Side-chain changes in a nanobody modelled against a SPOR domain-containing protein

The target is a SPOR domain-containing protein from Rhodobacterales: MKASLSAEDAAVTAAIDAVSRQLSAAVTREVPADTIPKGTRLVQLGAFDSPEIAREQWDKLNRRFAVYLGSKDRVVQKATSGGRVFYRLRAMGFEDIADARRFCSALVSEKADCIPVVTR

The starting nanobody, numbered sequentially along its chain: QVQLVESGGGLVQAGGSLRLSCAASGSISSVDFMGWYRQAPGKERELVAAIINGDFTYYADSVKGRFTISRDNAKNTVYLQMNSLKPEDTAVYYCNFRPLNNGLDPAGGPAYWGKGTPVTVSS

Co-folded model of the target and the binder:
């Protein structure tokens, strides 16, 4: 139980809740992976057996982390390793490596997968 | 001791515009919430606009579409552009900077306030 919620604390909480609801309701923008310039800073949120599973994971993460993910573009990138096809789930929209690291630190502290990456 | 300093208030006729500024006078601890409150005579202080985690904006319903909050990317300076002002916007406007826990909840730690800048909107 919170013992000392001030009127100002309540107002801040309500504002965060309102922004989170707005961000969660926004249509996700998806950027085709093959249009992304080399050297672009992204984060990788996981790898999955299908693009549909990757997008479902994005929606799950966005419900939890709207204030981080709600301003980012979704990237679903097909990849092959050892003849196996899989799909990387990535986020785009970071200004620099420090921005991407801060994002990942927040997700990792909440036990979500996140690794900063750079496109090649 | 660090202070927030508001400026840009004054007397304006209904329909007019004002731009408020808020700047820290020195080094401040890390903050994740930058907001404007207002308090009209005889009323409770209310949050009217905020920037959360440096990027996300909040507006109270009473000011949506008329007020715009912004910040200087490299500075601890926040602005409130107030357009289409109404007599109901008459209040003392205060800026407030404070930390959040991972952008999700109010945090313990220093909160910074200005002394306020009065705004009067005449009919």
């Amino acid at each position: 139980m919170k013992a000392s919620l001030s009127a100002e604390d309540a107002a801040v909480t309500a504002a965060i809740d309102a922004v989170s609801r707005q961000l969660s309701a926004a249509v996700t923008r998806e950027v085709p992976a093959d249009t992304i310039p080399k050297g672009t800073r992204l984060v990788q949120l996981g790898a999955f057996d299908s693009p549909e599973i990757a997008r479902e994971q994005w929606d799950k993460l966005n419900r939890r982390f709207a204030v981080y993910l709600g301003s980012k573009d979704r990237v679903v990138q097909k990849a092959t390793s050892g003849g196996r096809v899989f799909y990387r789930l990535r986020a785009m929209g970071f200004e620099d490596i420090a921005d991407a690291r801060r994002f990942c630190s927040a997700l990792v502290s909440e036990k979500a997968d996140c690794i900063p990456v750079v496109t090649r | 001791q660090v202070q927030l300093v508001e400026s840009g208030g004054g007397l304006v006729q209904a329909g007019g515009s004002l731009r408020l500024s808020c700047a820290a006078s020195g080094s401040i601890s890390s903050v994740d919430f930058m907001g404007w409150y207002r308090q009209a005579p005889g009323k409770e202080r209310e949050l009217v606009a905020a920037i959360i985690n440096g990027d996300f904006t909040y507006y109270a319903d009473s000011v949506k579409g008329r007020f715009t909050i912004s910040r200087d990317n490299a500075k601890n300076t926040v602005y409130l552009q107030m357009n289409s002002l109404k007599p109901e916007d008459t209040a003392v406007y205060y800026c407030n900077f404070r930390p959040l826990n991972n952008g999700l909840d109010p945090a313990g730690g220093p909160a910074y306030w200005g002394k306020g800048t009065p705004v009067t909107v005449s009919s």

All structures and all effects on binding described here come from calculation, not experiment.

The first variant changes the binder's Phe33 to Met in CDR1, and Asn53 to Arg and Phe56 to Trp in CDR2. Phe33 rests on target Val12, Asn53 grazes target Val67, and Phe56 lies against target Val19, Leu23, Val67 and Ser71. Computed binding goes down, and the starting sequence remains the working design. No reliable binding position emerges, so crowding by the larger CDR2 side chains is only a possibility.

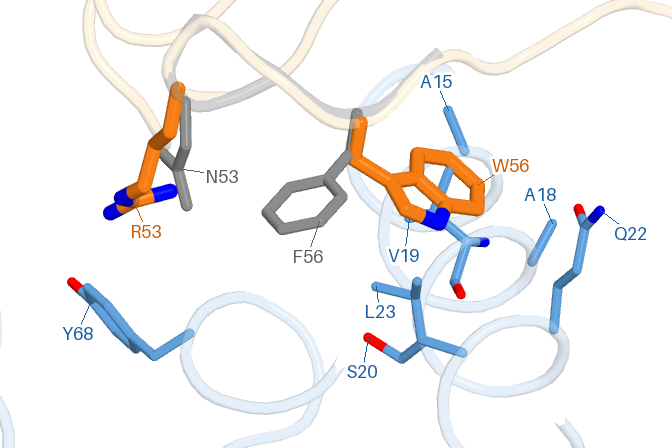
Phe56 to Trp and Asn53 to Arg, overlaid on the earlier pose near target Val19, Leu23 and Tyr68, with old side chains gray, new ones orange and target residues blue. Throughout, dashed lines are the polar contacts of just the one model drawn; the discussion ignores those that don't recur across predictions.

The second variant takes the same Phe56 to Val and changes Ala111, a CDR3 residue with no lasting target contact, to Arg. The pair is predicted to stabilize the complex and enters the working design. Val56 still meets target Val19 and Leu23, while Arg111 forms a salt bridge with target Asp9. The binder shifts, and its Asp32 pairs with target Arg102. A compact side chain may suffice on the hydrophobic patch while the added charge complements an acidic one, but the two effects cannot be separated.

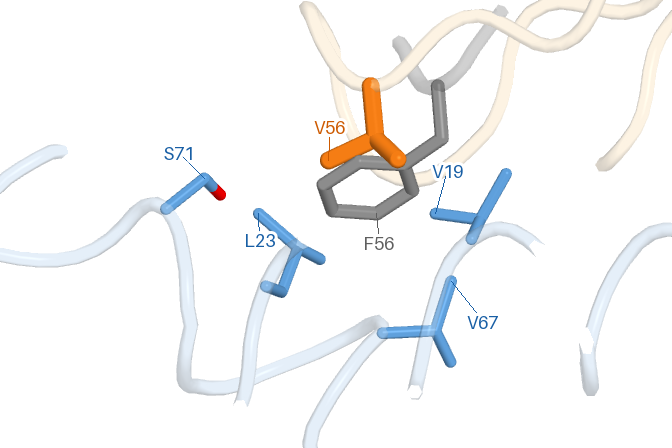
Phe56 to Val, with target Val19, Leu23, Val67 and Ser71.

Next come Ser30 to Tyr in CDR1, Ile52 to Val in CDR2 and Gly103 to Lys in CDR3. Ser30 hydrogen-bonds to target Asp99, Ile52 touches target Val67, and the Gly103 backbone bonds to target Ser109. The calculation disfavors this variant. Tyr30 leans on target Arg102 and Lys103 pairs with target Glu110, but the shorter Val52 only skims the surface and binder Asp32 loses its salt bridge. These losses may outweigh the gains.

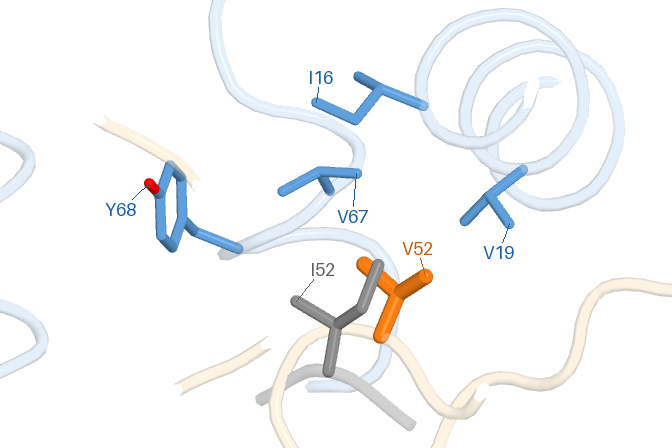
Ile52 to Val, with target Ile16, Val19, Val67 and Tyr68.

Another variant combines Asp55 to Val in CDR2 with Leu104 to Asp and Asp105 to Asn in CDR3. Asp55 hydrogen-bonds to target Ser71, Leu104 sits against target Phe65, Tyr68 and Glu110, and Asp105 has no stable partner. The changes are predicted to impair binding and are dropped. Val55 merely brushes target Ser71, and neither new CDR3 residue holds a contact. Aspartate is probably a poor substitute for leucine beside aromatic rings and a glutamate.

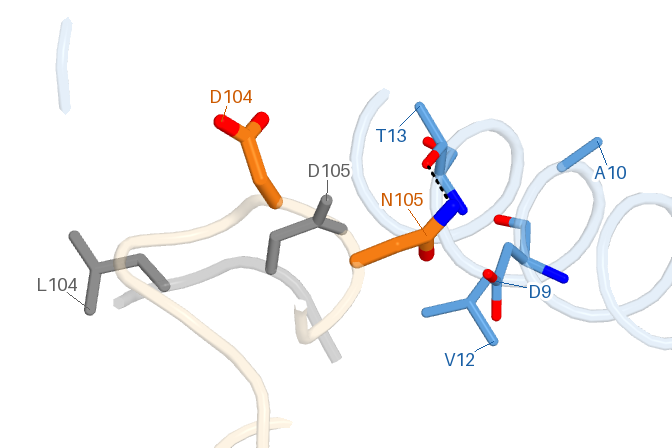
Leu104 to Asp and Asp105 to Asn, with the old binder overlaid on the new pose near target Asp9, Val12 and Thr13.

The fifth variant changes Asp32 to Glu in CDR1 and Gly108 to Phe in CDR3. Asp32 is the partner of target Arg102, whereas Gly108 makes no consistent contact. The combination is predicted to be neutral and is not retained. Glu32 only grazes the arginine, and Phe108 finds no partner. New contacts in the shifted pose, including binder Leu104 on target Ile16, may offset the lost salt bridge.

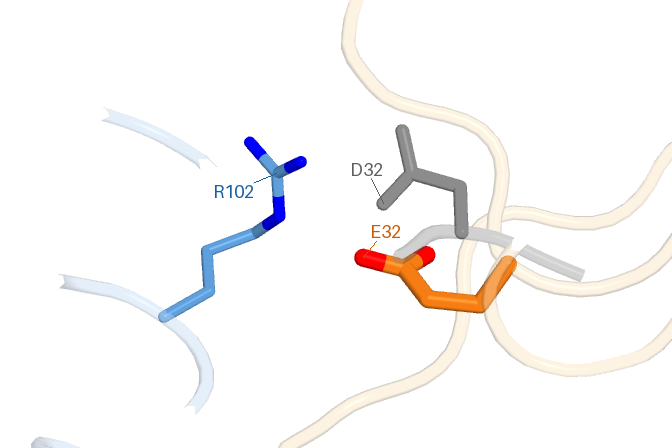
Asp32 to Glu, with target Arg102.

Phe33 to Ile, Tyr58 to Asn in CDR2 and Leu100 to Ala in CDR3 follow. The old residues cover target Val12, target Ala15 and Val19, and target Tyr68, respectively. Computed binding goes down sharply, leaving the working design as it was. The binder has no dependable placement, plausibly because every change shrinks a side chain that covers nonpolar target surface.

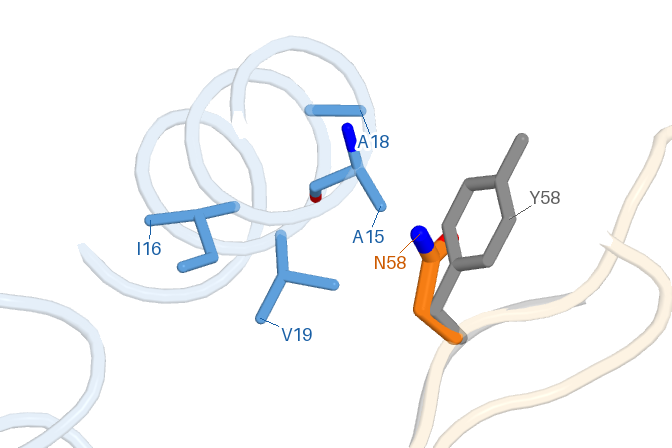
Tyr58 to Asn, overlaid on the earlier pose near target Ala15, Ala18 and Val19.

The seventh variant changes Phe33 to Trp and, in CDR3, Asp105 to Arg and Ala107 to Ser. Phe33 and Ala107 both touch target Val12, while Asp105 is unpaired. This set is predicted to be beneficial and is carried forward. Trp33 spans target Val12 and Ala15, Arg105 forms a salt bridge with target Glu110, and Ser107 keeps no regular contact. The broader ring and the charge reversal may both help, although the pose shifts and binder Asp32 loses its salt bridge.

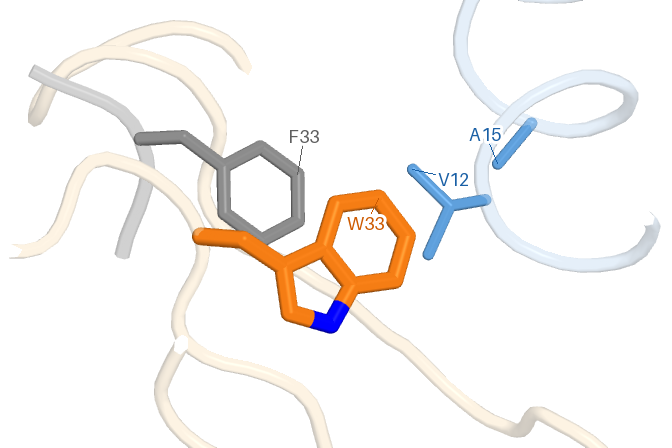
Phe33 to Trp, with target Val12 and Ala15.

The next changes are Trp33 to Gln, Asn53 to Asp and Arg105 to Lys. Trp33 covers target Val12 and Ala15, Asn53 lightly touches target Val67 and Tyr68, and Arg105 pairs with target Glu110. They are predicted to destabilize the complex greatly and are discarded. With no trustworthy structure the cause is uncertain, though polar glutamine seems ill suited to replace a ring on a hydrophobic helix face.

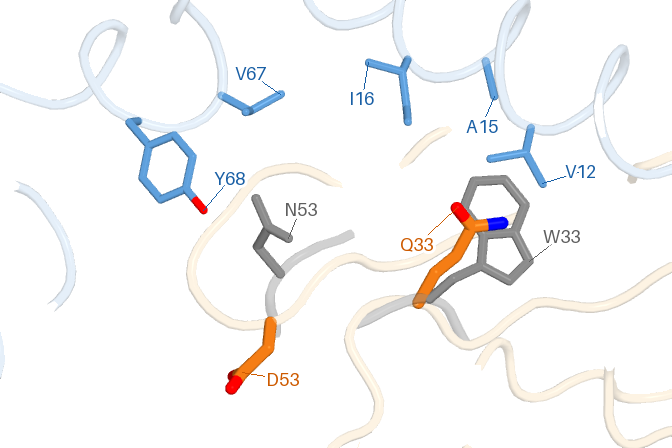
Trp33 to Gln and Asn53 to Asp, overlaid on the earlier pose near target Val12, Ala15, Val67 and Tyr68.

The ninth variant pairs Trp33 to Glu with Leu104 to Phe, replacing the ring on target Val12 and Ala15 and the leucine on target Phe65, Tyr68 and Glu110. The calculation strongly disfavors it. No clear binding mode is found. Glutamate would put a charge against nonpolar surface, and phenylalanine may not fit the space that leucine occupies.

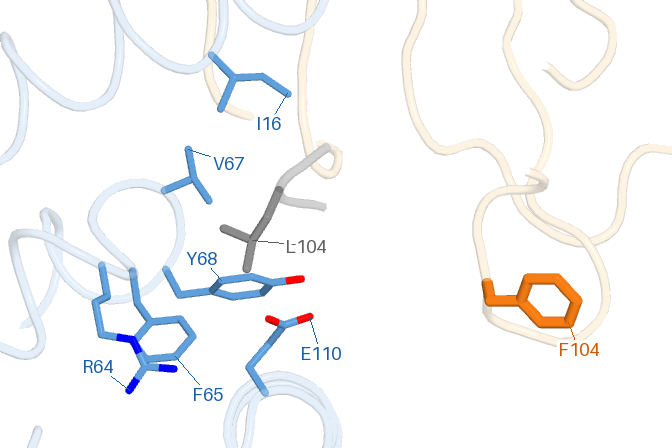
Leu104 to Phe, overlaid on the earlier pose near target Phe65, Tyr68 and Glu110.

The tenth variant changes Asn53 to Ser and Asp55 to Gly. Asn53 only brushes target Val67 and Tyr68, and Asp55 now has no persistent contact. The pair is predicted to be highly deleterious, and the working design stands. The binder cannot be placed with confidence, a result that such sparse contacts do not explain.

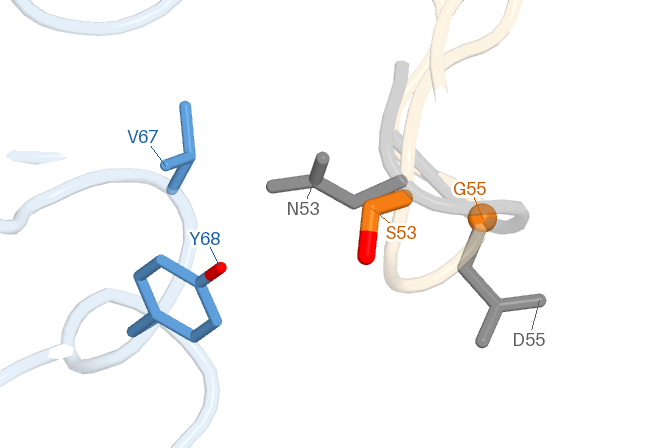
Asn53 to Ser and Asp55 to Gly, overlaid on the earlier pose near target Val67 and Tyr68.

Trp33 to Leu is then combined with Pro106 to Gln and Arg111 to Val in CDR3. Trp33 and Pro106 both touch target Val12, Pro106 also meets target Asp9, and Arg111 bridges target Glu8 and Asp9. Computed binding falls steeply, and none of the changes is kept. No credible pose remains, perhaps because the ring, the rigid proline and the positive charge all leave the same target helix together.

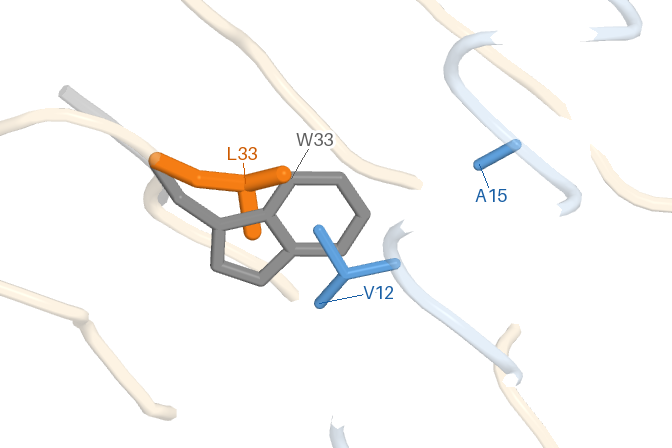
Trp33 to Leu, overlaid on the earlier pose near target Val12 and Ala15.

The twelfth variant alters only CDR3, with Leu100 to Phe, Leu104 to Ile and Pro106 to Ser. Leu100 now rests on target Ile16, Leu104 on target Phe65, Tyr68 and Glu110, and Pro106 on target Asp9 and Val12. The set is predicted to impair binding severely and is not adopted. Its placement is unreliable. Both leucine replacements stay hydrophobic, so side-chain shape or the loss of proline's rigidity may be responsible.

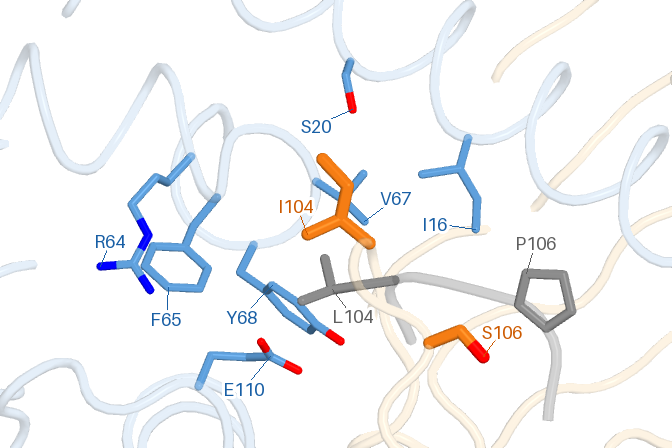
Leu104 to Ile and Pro106 to Ser, with target Ile16, Phe65, Tyr68 and Glu110.

The following variant changes Tyr58 to Lys and, in CDR3, Asn102 to Ser and Gly103 to Ser. Tyr58 lies along target Ala15, Ala18 and Val19, Asn102 hydrogen-bonds to target Tyr68 and Glu110, and Gly103 skims target Ile16, Val67 and Tyr68. Computed binding goes down by a wide margin, and the variant is set aside. No convincing complex forms. Lysine probably suits the nonpolar helix face poorly, and serine may be too short to replace the asparagine.

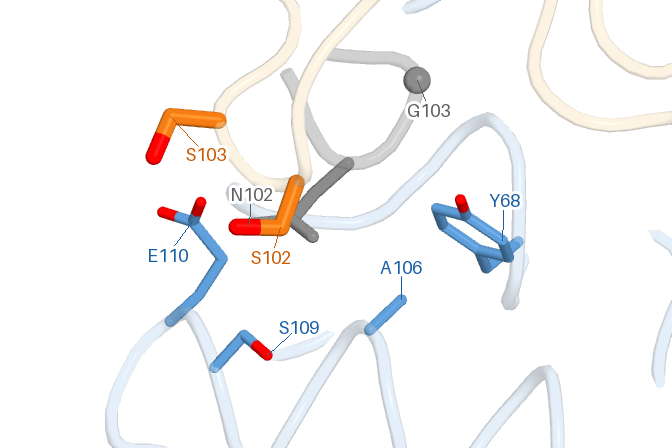
Asn102 to Ser and Gly103 to Ser, overlaid on the earlier pose near target Tyr68, Ala106 and Glu110.

Trp33 to Phe, Arg105 to Ser and Arg111 to Lys come next. The old residues engage target Val12 and Ala15, target Glu110, and target Glu8 and Asp9, respectively. The variant is predicted to destabilize the complex and is not kept. Phe33 reaches only target Val12, Ser105 just brushes target Ile16, and Lys111 pairs only with target Asp9. Reduced coverage and lost charge pairing are both plausible causes.

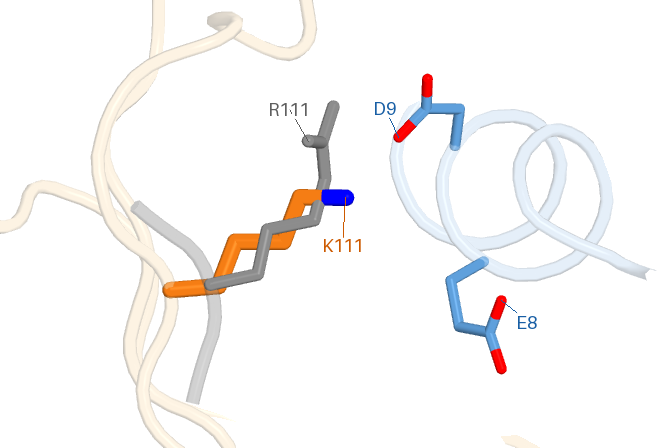
Arg111 to Lys, with target Glu8 and Asp9.

The fifteenth variant repeats Asn53 to Ser and Asp55 to Gly and adds Gly103 to Leu. Asn53 and Gly103 graze target Val67 and Tyr68, and Asp55 is unpaired. These changes are predicted to improve binding and join the working design. Ser53 and Gly55 contribute little contact, but Leu103 lies against target Glu110. Binder Asp32 regains target Arg102, and framework Asn73 hydrogen-bonds to target Glu95. Because the CDR2 pair alone is strongly disfavored, Leu103 makes the difference in this background, perhaps by adding nonpolar contact and steadying CDR3.

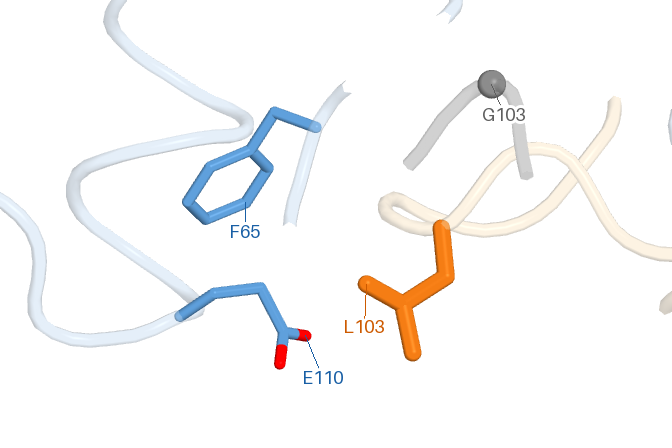
Gly103 to Leu, with the old binder overlaid on the new pose near target Phe65 and Glu110.

This variant is the best overall, with a confidently modelled interface and computed binding far above that of the start: QVQLVESGGGLVQAGGSLRLSCAASGSISSVDWMGWYRQAPGKERELVAAIISGGVTYYADSVKGRFTISRDNAKNTVYLQMNSLKPEDTAVYYCNFRPLNNLLRPSGGPRYWGKGTPVTVSS

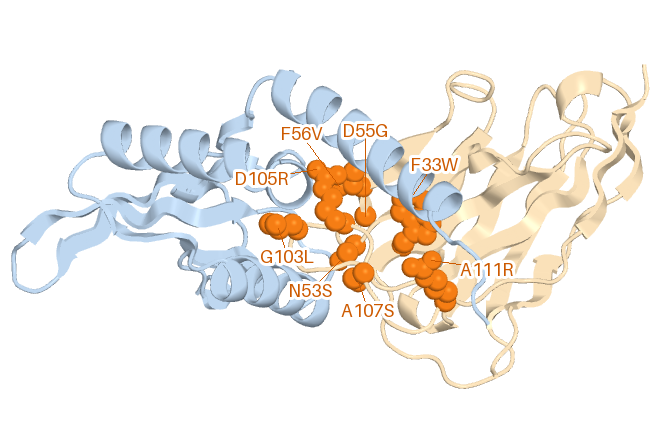
The whole final complex, with the target pale blue, the binder pale orange and side chains that differ from the start as orange spheres.

The predictions favor a binder that covers the target's hydrophobic helix face, from Val12 to Leu23, with an aromatic residue at position 33, preferably Trp, alongside Ile52, a compact Val56 and Tyr58. In CDR3 they favor Leu103 against target Glu110, Leu104 against target Ile16, Val67 and Tyr68, Pro106 by target Val12, and Asn102 for hydrogen bonding. Complementary charges surround this core. Binder Arg98 and Arg111 meet target Glu8 and Asp9, binder Arg105 now meets target Asp17, binder Arg71 meets target Glu95, and binder Asp32 meets target Arg102. The calculation disfavors variants that remove the ring at binder position 33 or 58, replace Leu104 or Pro106, or give up Arg105 or Arg111. These changes all occur in combination with others, so the preferences for single positions remain inferences.